# Reading a nanobody's interface with a sigma factor

The target is a sigma-70 family RNA polymerase sigma factor from Eubacteriales.

Target sequence: MILIEDDRLAEALLGLSQKDREIFMMHWFLRMTDEQIAKYMDMARRTVNTRRQKAYRLLKELMGGEADD

Starting nanobody, numbered sequentially: QVQLVESGGGLVQPGGSLRLSCAASGFTLSSFTNSWVRQAPGEGFEWVSSISSSGTIKDGDSAKGRFTTSRDDAKNTLYLQMSNLQPEDTGVYYCATWNFLSGGRLVASWGQGTQVTVSS

Predicted complex (target, then binder):
């Protein structure tokens, strides 16, 4: 069982738009591919890829590096 | 305390059916997006399906036409009805959920998983 109650990660994620938070969680937490996320959110795959990469980059900056989990 | 417990797995023959359950405690499932994720032996994780807080269901390619996701709000339980199971469906099935609670607190959880084995 995996339980995440990480205040640092939560604060970093709140710095993203709601859409970008959802894209990040679908990819990182749920292991969805960009194609699956695109179908799920009714977005172009290229747009999902761009926003996901931006979300990861911003989270790395806000957390001072890689996520620990 | 947040907890997710999967059950209903087992051994079935090809073409068989199983219904998986995921009982939640410590929170209300319908306030979150709830998902099924699976892992075949020696493989990475694969998203199977999700149901949103509003009840909208989205299926991955492996689920379309064979698996049905549902949620019983009165029992606070997520279900996966699987039909026409094949050996490649063998794996551990996890329920997963996430959302932000008031005060900005992130809750994200997977259960311990339930084993599904499809073999003759």
């Amino acid at each position: 069982m995996i339980l995440i109650e990480d205040d640092r990660l939560a604060e970093a994620l709140l710095g993203l738009s709601q859409k970008d938070r959802e894209i990040f969680m679908m990819h990182w937490f749920l292991r969805m591919t960009d194609e699956q996320i695109a179908k799920y959110m009714d977005m172009a795959r290229r747009t999902v890829n761009t926003r996901r990469q931006k979300a990861y980059r911003l989270l790395k900056e806000l957390m001072g590096g890689e996520a620990d989990d | 305390q947040v907890q997710l417990v999967e059950s209903g797995g087992g051994l079935v023959q090809p073409g068989g059916s199983l219904r998986l359950s995921c009982a939640a405690s410590g929170f209300t499932l319908s306030s979150f997006t709830n998902s099924w994720v699976r892992q075949a032996p020696g493989e990475g994780f694969e998203w199977v399906s999700s149901i949103s807080s509003s009840g909208t269901i989205k299926d991955g390619d492996s689920a379309k036409g064979r698996f049905t996701t549902s949620r019983d709000d009165a029992k606070n339980t997520l279900y996966l009805q699987m039909s026409n199971l094949q050996p490649e469906d063998t794996g551990v099935y996890y329920c997963a959920t996430w959302n932000f609670l008031s005060g900005g607190r992130l809750v994200a959880s997977w259960g311990q998983g339930t084993q599904v084995t499809v073999s003759s």

All structures and binding outcomes here are computed, not measured.

## The CDR loops and the target's helices

Round 1. What does W98N/F100P, in the nanobody's CDR3, do?

Prediction: It ranks far worse than the starting design. W98 lay against target E22, M25 and F29, and F100 against target A10, L13, L14 and R21. Without these rings the model finds no reliable binding position, plausibly because so much nonpolar contact is gone.

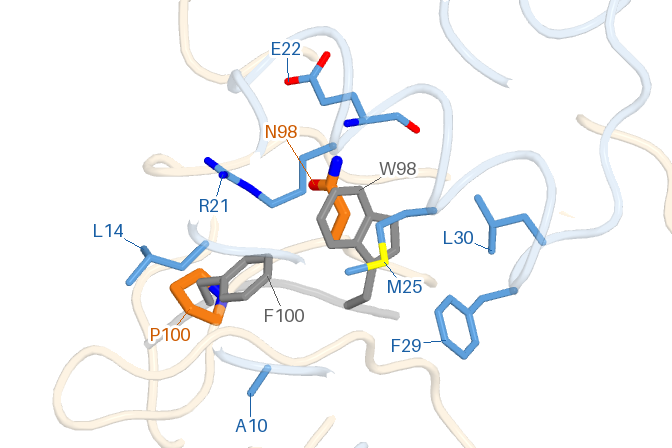
W98N/F100P near target A10, L14, M25 and F29, with old side chains gray, new ones orange and target residues blue. These views use one predicted model apiece and draw its polar contacts as dashes; the description keeps to bonds found in a majority of the models.

Round 2. How does T33A/R105Y, spanning CDR1 and CDR3, fare?

Prediction: This is a far poorer predicted binder, with no dependable placement. T33 only grazed target Y40, and R105 target E5, so the contacts do not explain the drop.

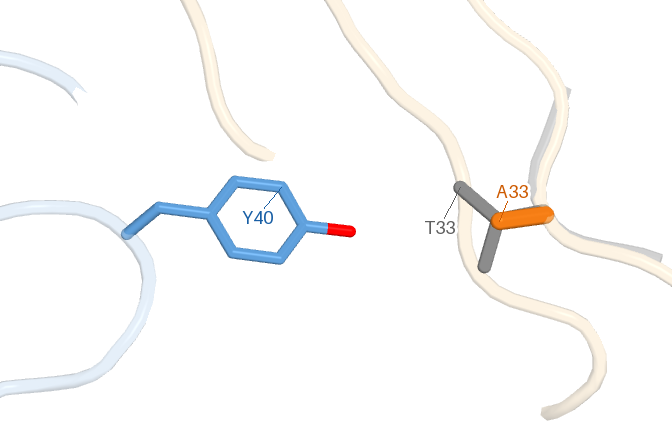
T33A overlaid on the earlier pose, beside target Y40.

Round 3. What follows from T97H/F100P in CDR3?

Prediction: The variant ranks far worse and cannot be placed reliably. T97 merely brushed target F29, whereas F100 covered the patch around target L13. Proline may both uncover that patch and bend the loop.

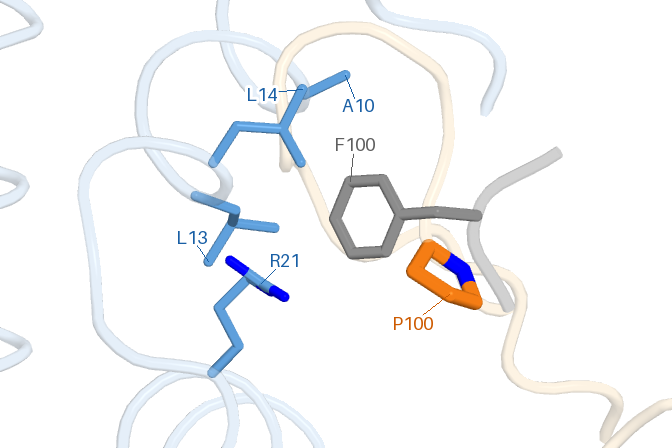
F100P overlaid on the earlier pose, with target A10, L13, L14 and R21.

Round 4. Where does K58V/A108I, in CDR2 and CDR3, rank?

Prediction: Far worse, with an uncertain binding mode. K58 rested on target Y40, while A108 made a backbone hydrogen bond with target I4 and touched I4 and F29. Branched isoleucine may crowd that close approach.

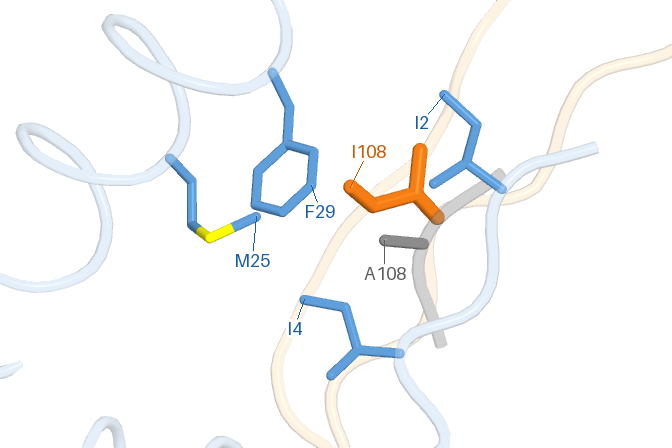
A108I among target I2, I4, M25 and F29.

Round 5. What comes of T33K/F100L?

Prediction: It is a better predicted binder and becomes the parent sequence. The longer K33 reaches target E22, a suitable partner for its positive charge. L100 stays nonpolar and keeps target A10, L14 and R21, though not L13. Binder S109 and Q112 gain target L3 and M1 respectively, while A108 loses its packing against target I4. Neither mutation can be credited alone.

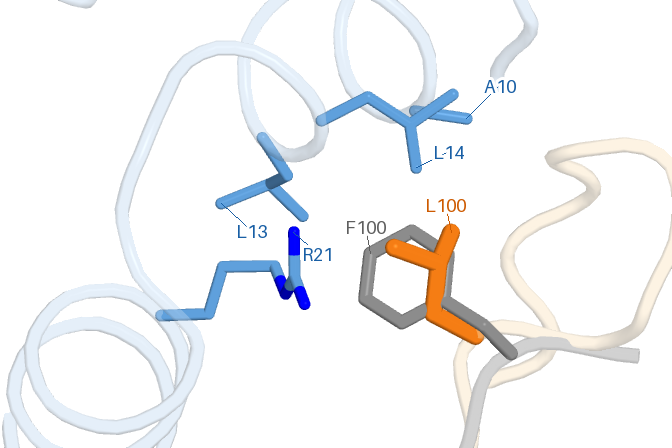
F100L beside target A10, L13, L14 and R21.

## CDR1, CDR3 and the target's N-terminal strand

Round 6. How does K33H/S35A in CDR1 compare with the parent sequence?

Prediction: It ranks worse. A35 touches target L30 as serine did, and binder A108 regains packing with target I4, but H33 holds no lasting contact. Shorter and mostly neutral, histidine probably cannot replace lysine at target E22.

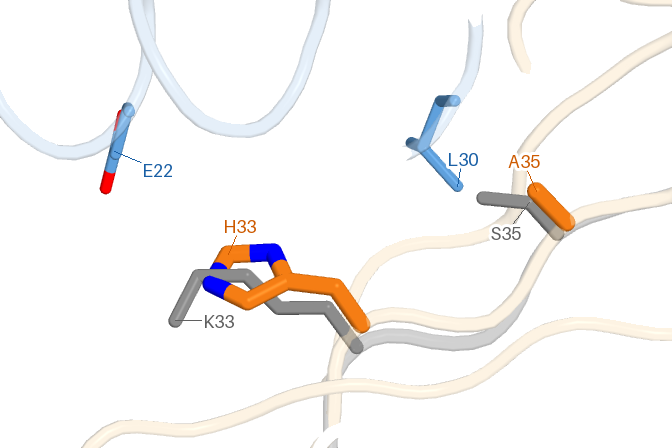
K33H/S35A with target E22 and L30.

Round 7. What is the effect of S35V/S109L?

Prediction: The result is a poorer predicted binder. V35 retains target L30 and L109 retains target L3, but the hydrogen bond from S109 to the backbone of target I2 disappears. Binder A96 also leaves target F29. Gains elsewhere, including a salt bridge from K33 to target E22, apparently do not compensate.

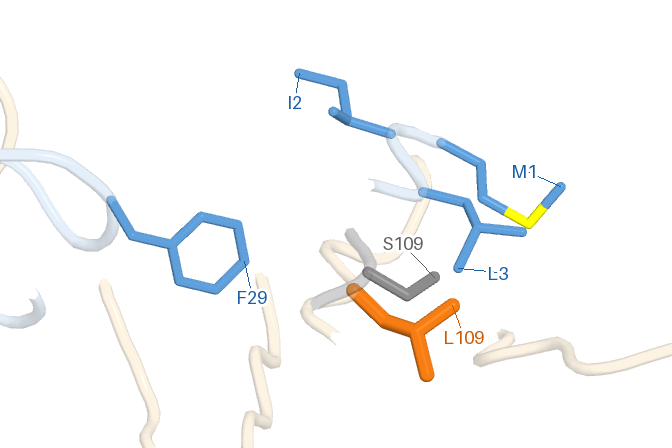
S109L near target M1, I2, L3 and F29.

Round 8. How does CDR3 respond to L100F/A108P?

Prediction: The design ranks far worse, without a credible pose. Phenylalanine was tolerated at 100 in the starting design, so suspicion falls on proline, which lacks the amide hydrogen that A108 could use to pair with target I4.

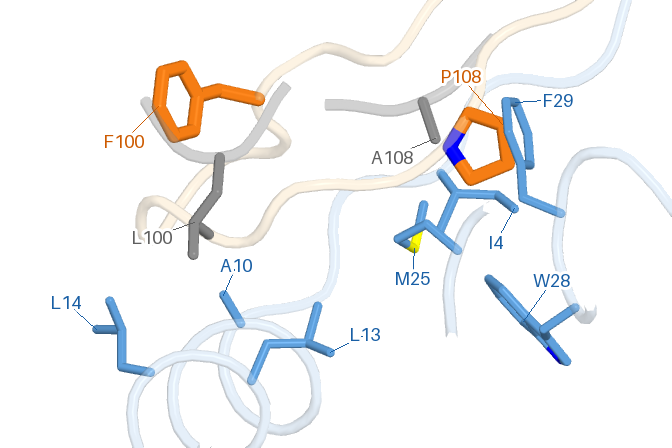
L100F/A108P overlaid on the earlier pose, near target I4, L13 and F29.

Round 9. What about K58L/L100R?

Prediction: It is a far poorer predicted binder, and its position is unresolved. The lysine against target Y40 is gone, and arginine brings a charge to where leucine met target A10, L14 and R21. That largely nonpolar, partly positive site probably disfavors it.

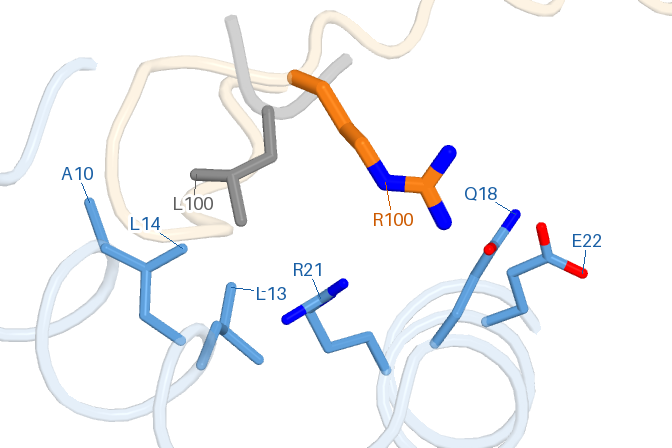
L100R overlaid on the earlier pose, with target A10, L14, R21 and E22.

Round 10. What happens with A108G/S109G?

Prediction: This pair ranks worse. G108 keeps the backbone bond to target I4 but loses target F29. G109 gives up the bond to target I2 and only skims L3, and binder D61 ends up near the like-charged target E35. Glycines remove packing surface and may loosen the strand.

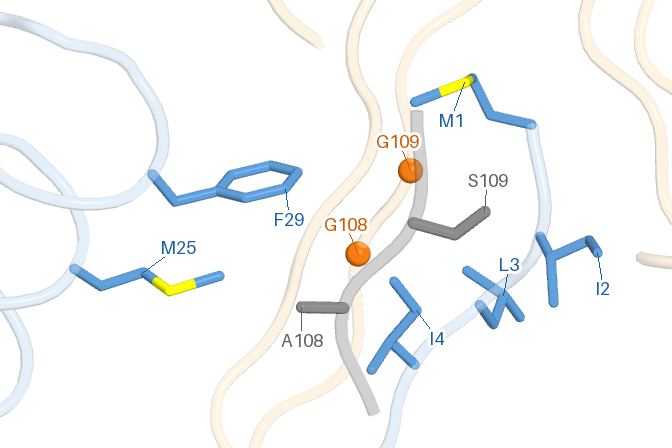
A108G/S109G along target M1 to I4, with M25 and F29.

## The surface around target F29, L13 and Y40

Round 11. Where does S35R/A108I land?

Prediction: It ranks far worse, and no convincing complex forms. Small residues that met target L30 (S35) and target I4 and F29 (A108) both become bulky. Crowding would fit here, as with A108I in round 4.

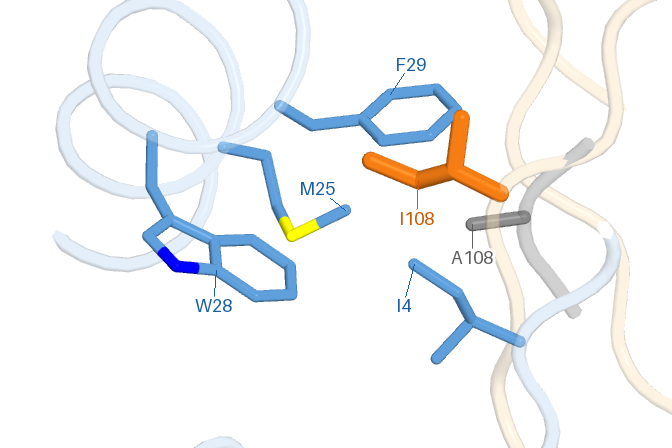
A108I overlaid on the earlier pose, by target I4, M25, W28 and F29.

Round 12. How does L106Y/S109A in CDR3 perform?

Prediction: A far poorer predicted binder results, with no settled pose. L106 nestled against target L9, A10 and L13, where tyrosine may be too large or polar. Alanine also removes the hydroxyl at 109 that could bond to target I2.

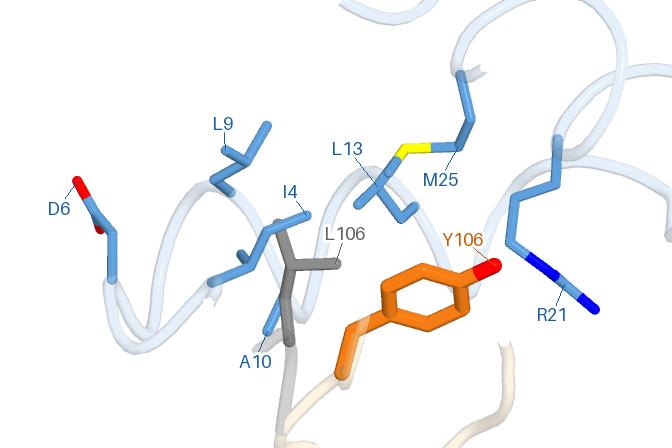
L106Y near target L9, A10, L13 and M25.

Round 13. What does S35W/W98F bring?

Prediction: It ranks worse. W35 extends beyond target L30 to M26, M32 and Y40, while F98 keeps target M25 and F29 and trades E22 for M26 and L30. However, binder A96, S109 and Q112 lose their packing with target F29, L3 and M1 respectively. The added bulk at 35 may shift the nanobody.

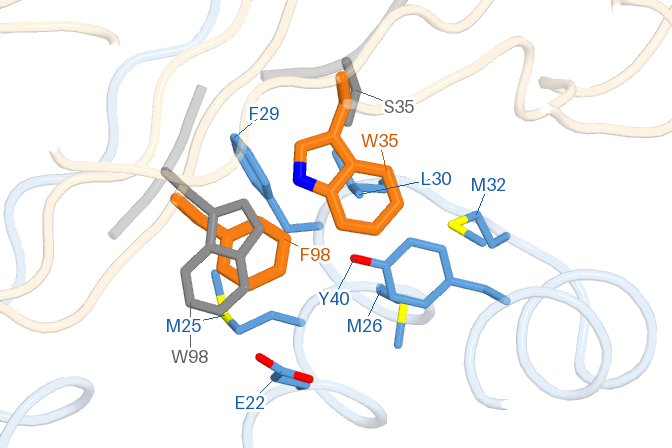
S35W/W98F among target M25, M26, F29, L30 and Y40.

Round 14. What is the outcome of A96L/L106I in CDR3?

Prediction: It ranks far worse and docks unreliably. Leucine may overfill the space where A96 met target F29, or isoleucine's branching may fit target L9, A10 and L13 poorly.

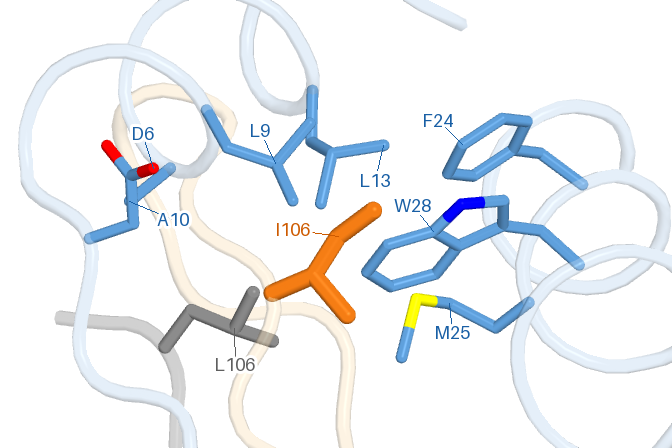
L106I overlaid on the earlier pose, with target L9, A10 and L13.

Round 15. And S50Y/L106Y, in CDR2 and CDR3?

Prediction: This is a far poorer predicted binder, lacking a trustworthy pose. S50 had only glancing contact with target Y40. As in round 12, a ring replaces the leucine beside target L9, A10 and L13, which suggests a shape requirement without proving one.

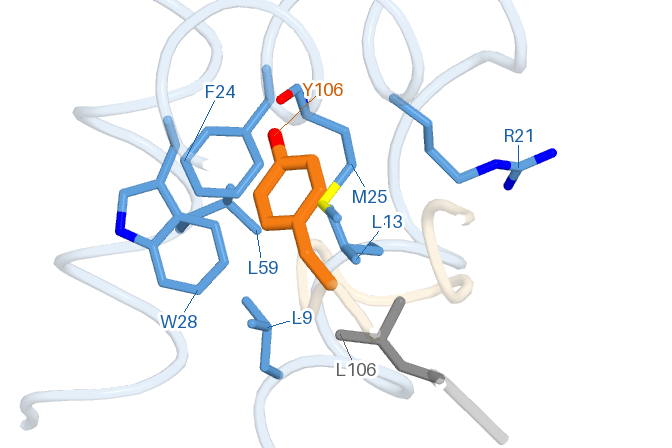
L106Y overlaid on the earlier pose, near target L9, L13, F24 and W28.

Round 16. How does K58R/L100F rank?

Prediction: Far worse, with no clear binding position. Arginine preserves the charge beside target Y40, and phenylalanine restores the starting residue near target A10 and L14. The contacts offer no explanation.

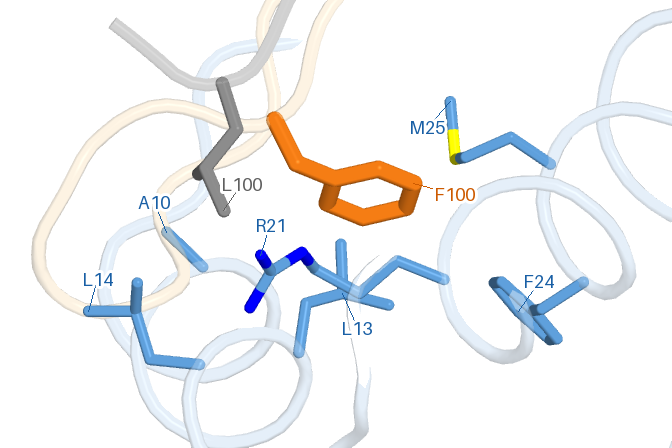
L100F overlaid on the earlier pose, beside target A10, L13, L14 and R21.

Round 17. What does G104L/A108P do in CDR3?

Prediction: The variant ranks far worse, and its placement is uncertain. G104 lay at the edge of target A10 and L14. Losing its flexibility could strain the loop, and proline may again disrupt pairing with target I4.

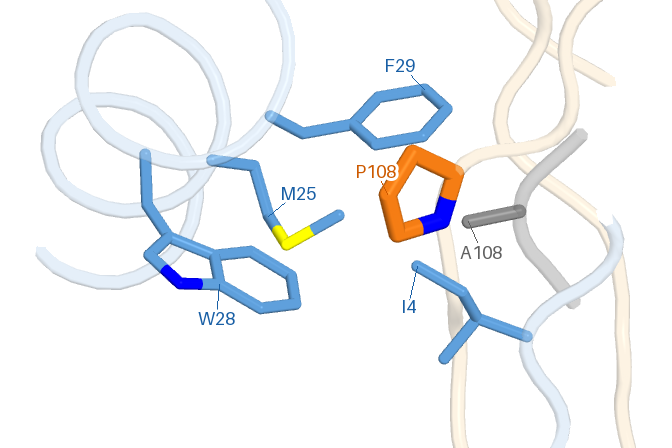
A108P overlaid on the earlier pose, with target I4, M25, W28 and F29.

## The CDR3 strand and the helical face

Round 18. How does V107L/S109M in CDR3 compare?

Prediction: It ranks better and becomes the parent sequence. V107 only skirted target L3, I4 and E5, whereas the longer L107 leans on E5. M109 keeps target L3 without the hydrogen bond to I2, and binder Q112 leaves target M1. That bond, also lost in round 7, therefore looks dispensable. The gain could come from either mutation.

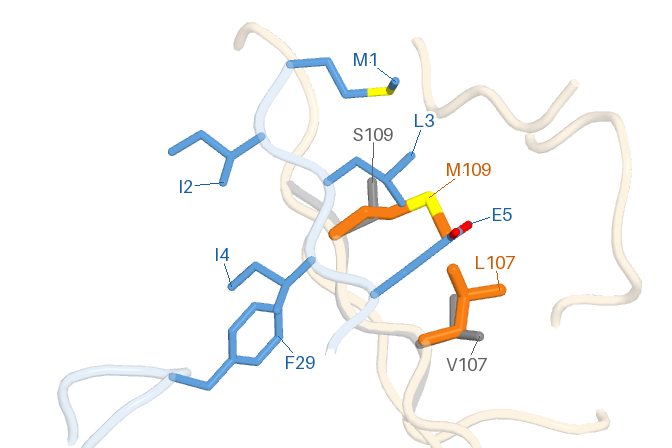
V107L/S109M along target M1 to E5, with F29.

Round 19. What results from S54D/W98Y, in CDR2 and CDR3?

Prediction: This is a better predicted binder, and both mutations are kept. Position 54 has no stable contact before or after. Y98 retains target M25 and F29 and exchanges E22 for L30. Binder K33 now lies against target Y40, and binder S52 hydrogen-bonds to it, although A96 loses target F29 and L100 loses target A10 and L14. The smaller ring may let the nanobody settle toward Y40, but its effect is not isolated.

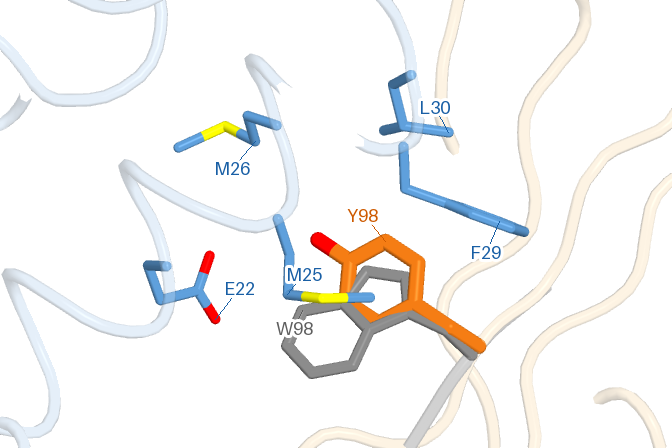
W98Y among target E22, M25, M26, F29 and L30.

## The whole interface

The best design carries T33K/S54D/W98Y/F100L/V107L/S109M. It ranks far better than the start, with a moderately confident predicted interface.

Final sequence: QVQLVESGGGLVQPGGSLRLSCAASGFTLSSFKNSWVRQAPGEGFEWVSSISSDGTIKDGDSAKGRFTTSRDDAKNTLYLQMSNLQPEDTGVYYCATYNLLSGGRLLAMWGQGTQVTVSS

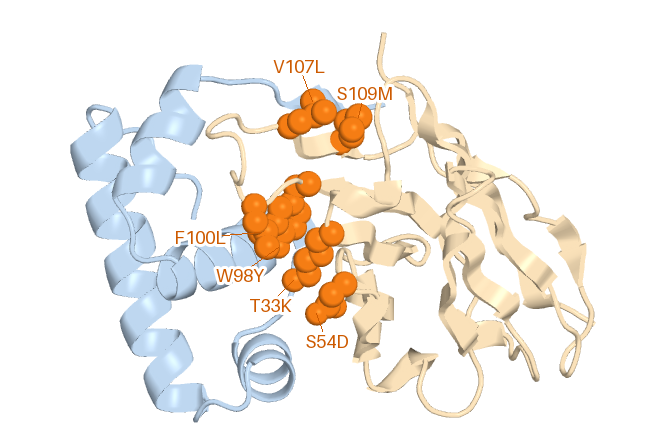
The final complex, with the target pale blue, the binder pale orange and side chains that differ from the start as orange spheres.

The predictions favor a binder that pairs with the target's N-terminal strand and covers the neighboring nonpolar helical surface. Binder A108 and W110 form backbone bonds with target I4 and I2 respectively, and both touch target F29. Alanine suits 108, flanked by the longer L107 and M109.

On the helices, they favor an aromatic residue at 98, tyrosine in the best design, against target M25, F29 and L30. They also favor a small serine at 35, leucine at 106 against target L9, A10 and L13, and leucine at 100, which ends up beside target E22. Framework F45 covers target R31, and W47 covers target M32, Q36 and Y40. Polar residues complete the site: binder K33 and D61 form salt bridges with target E22 and K39, while binder K33, S52 and K58 surround target Y40.

The predictions disfavor proline at 100 or 108, arginine at 100, isoleucine or glycine at 108, bulk at 35 or 96, and replacement of K58 or L106. Since every mutation came with a partner, each of these preferences remains an inference.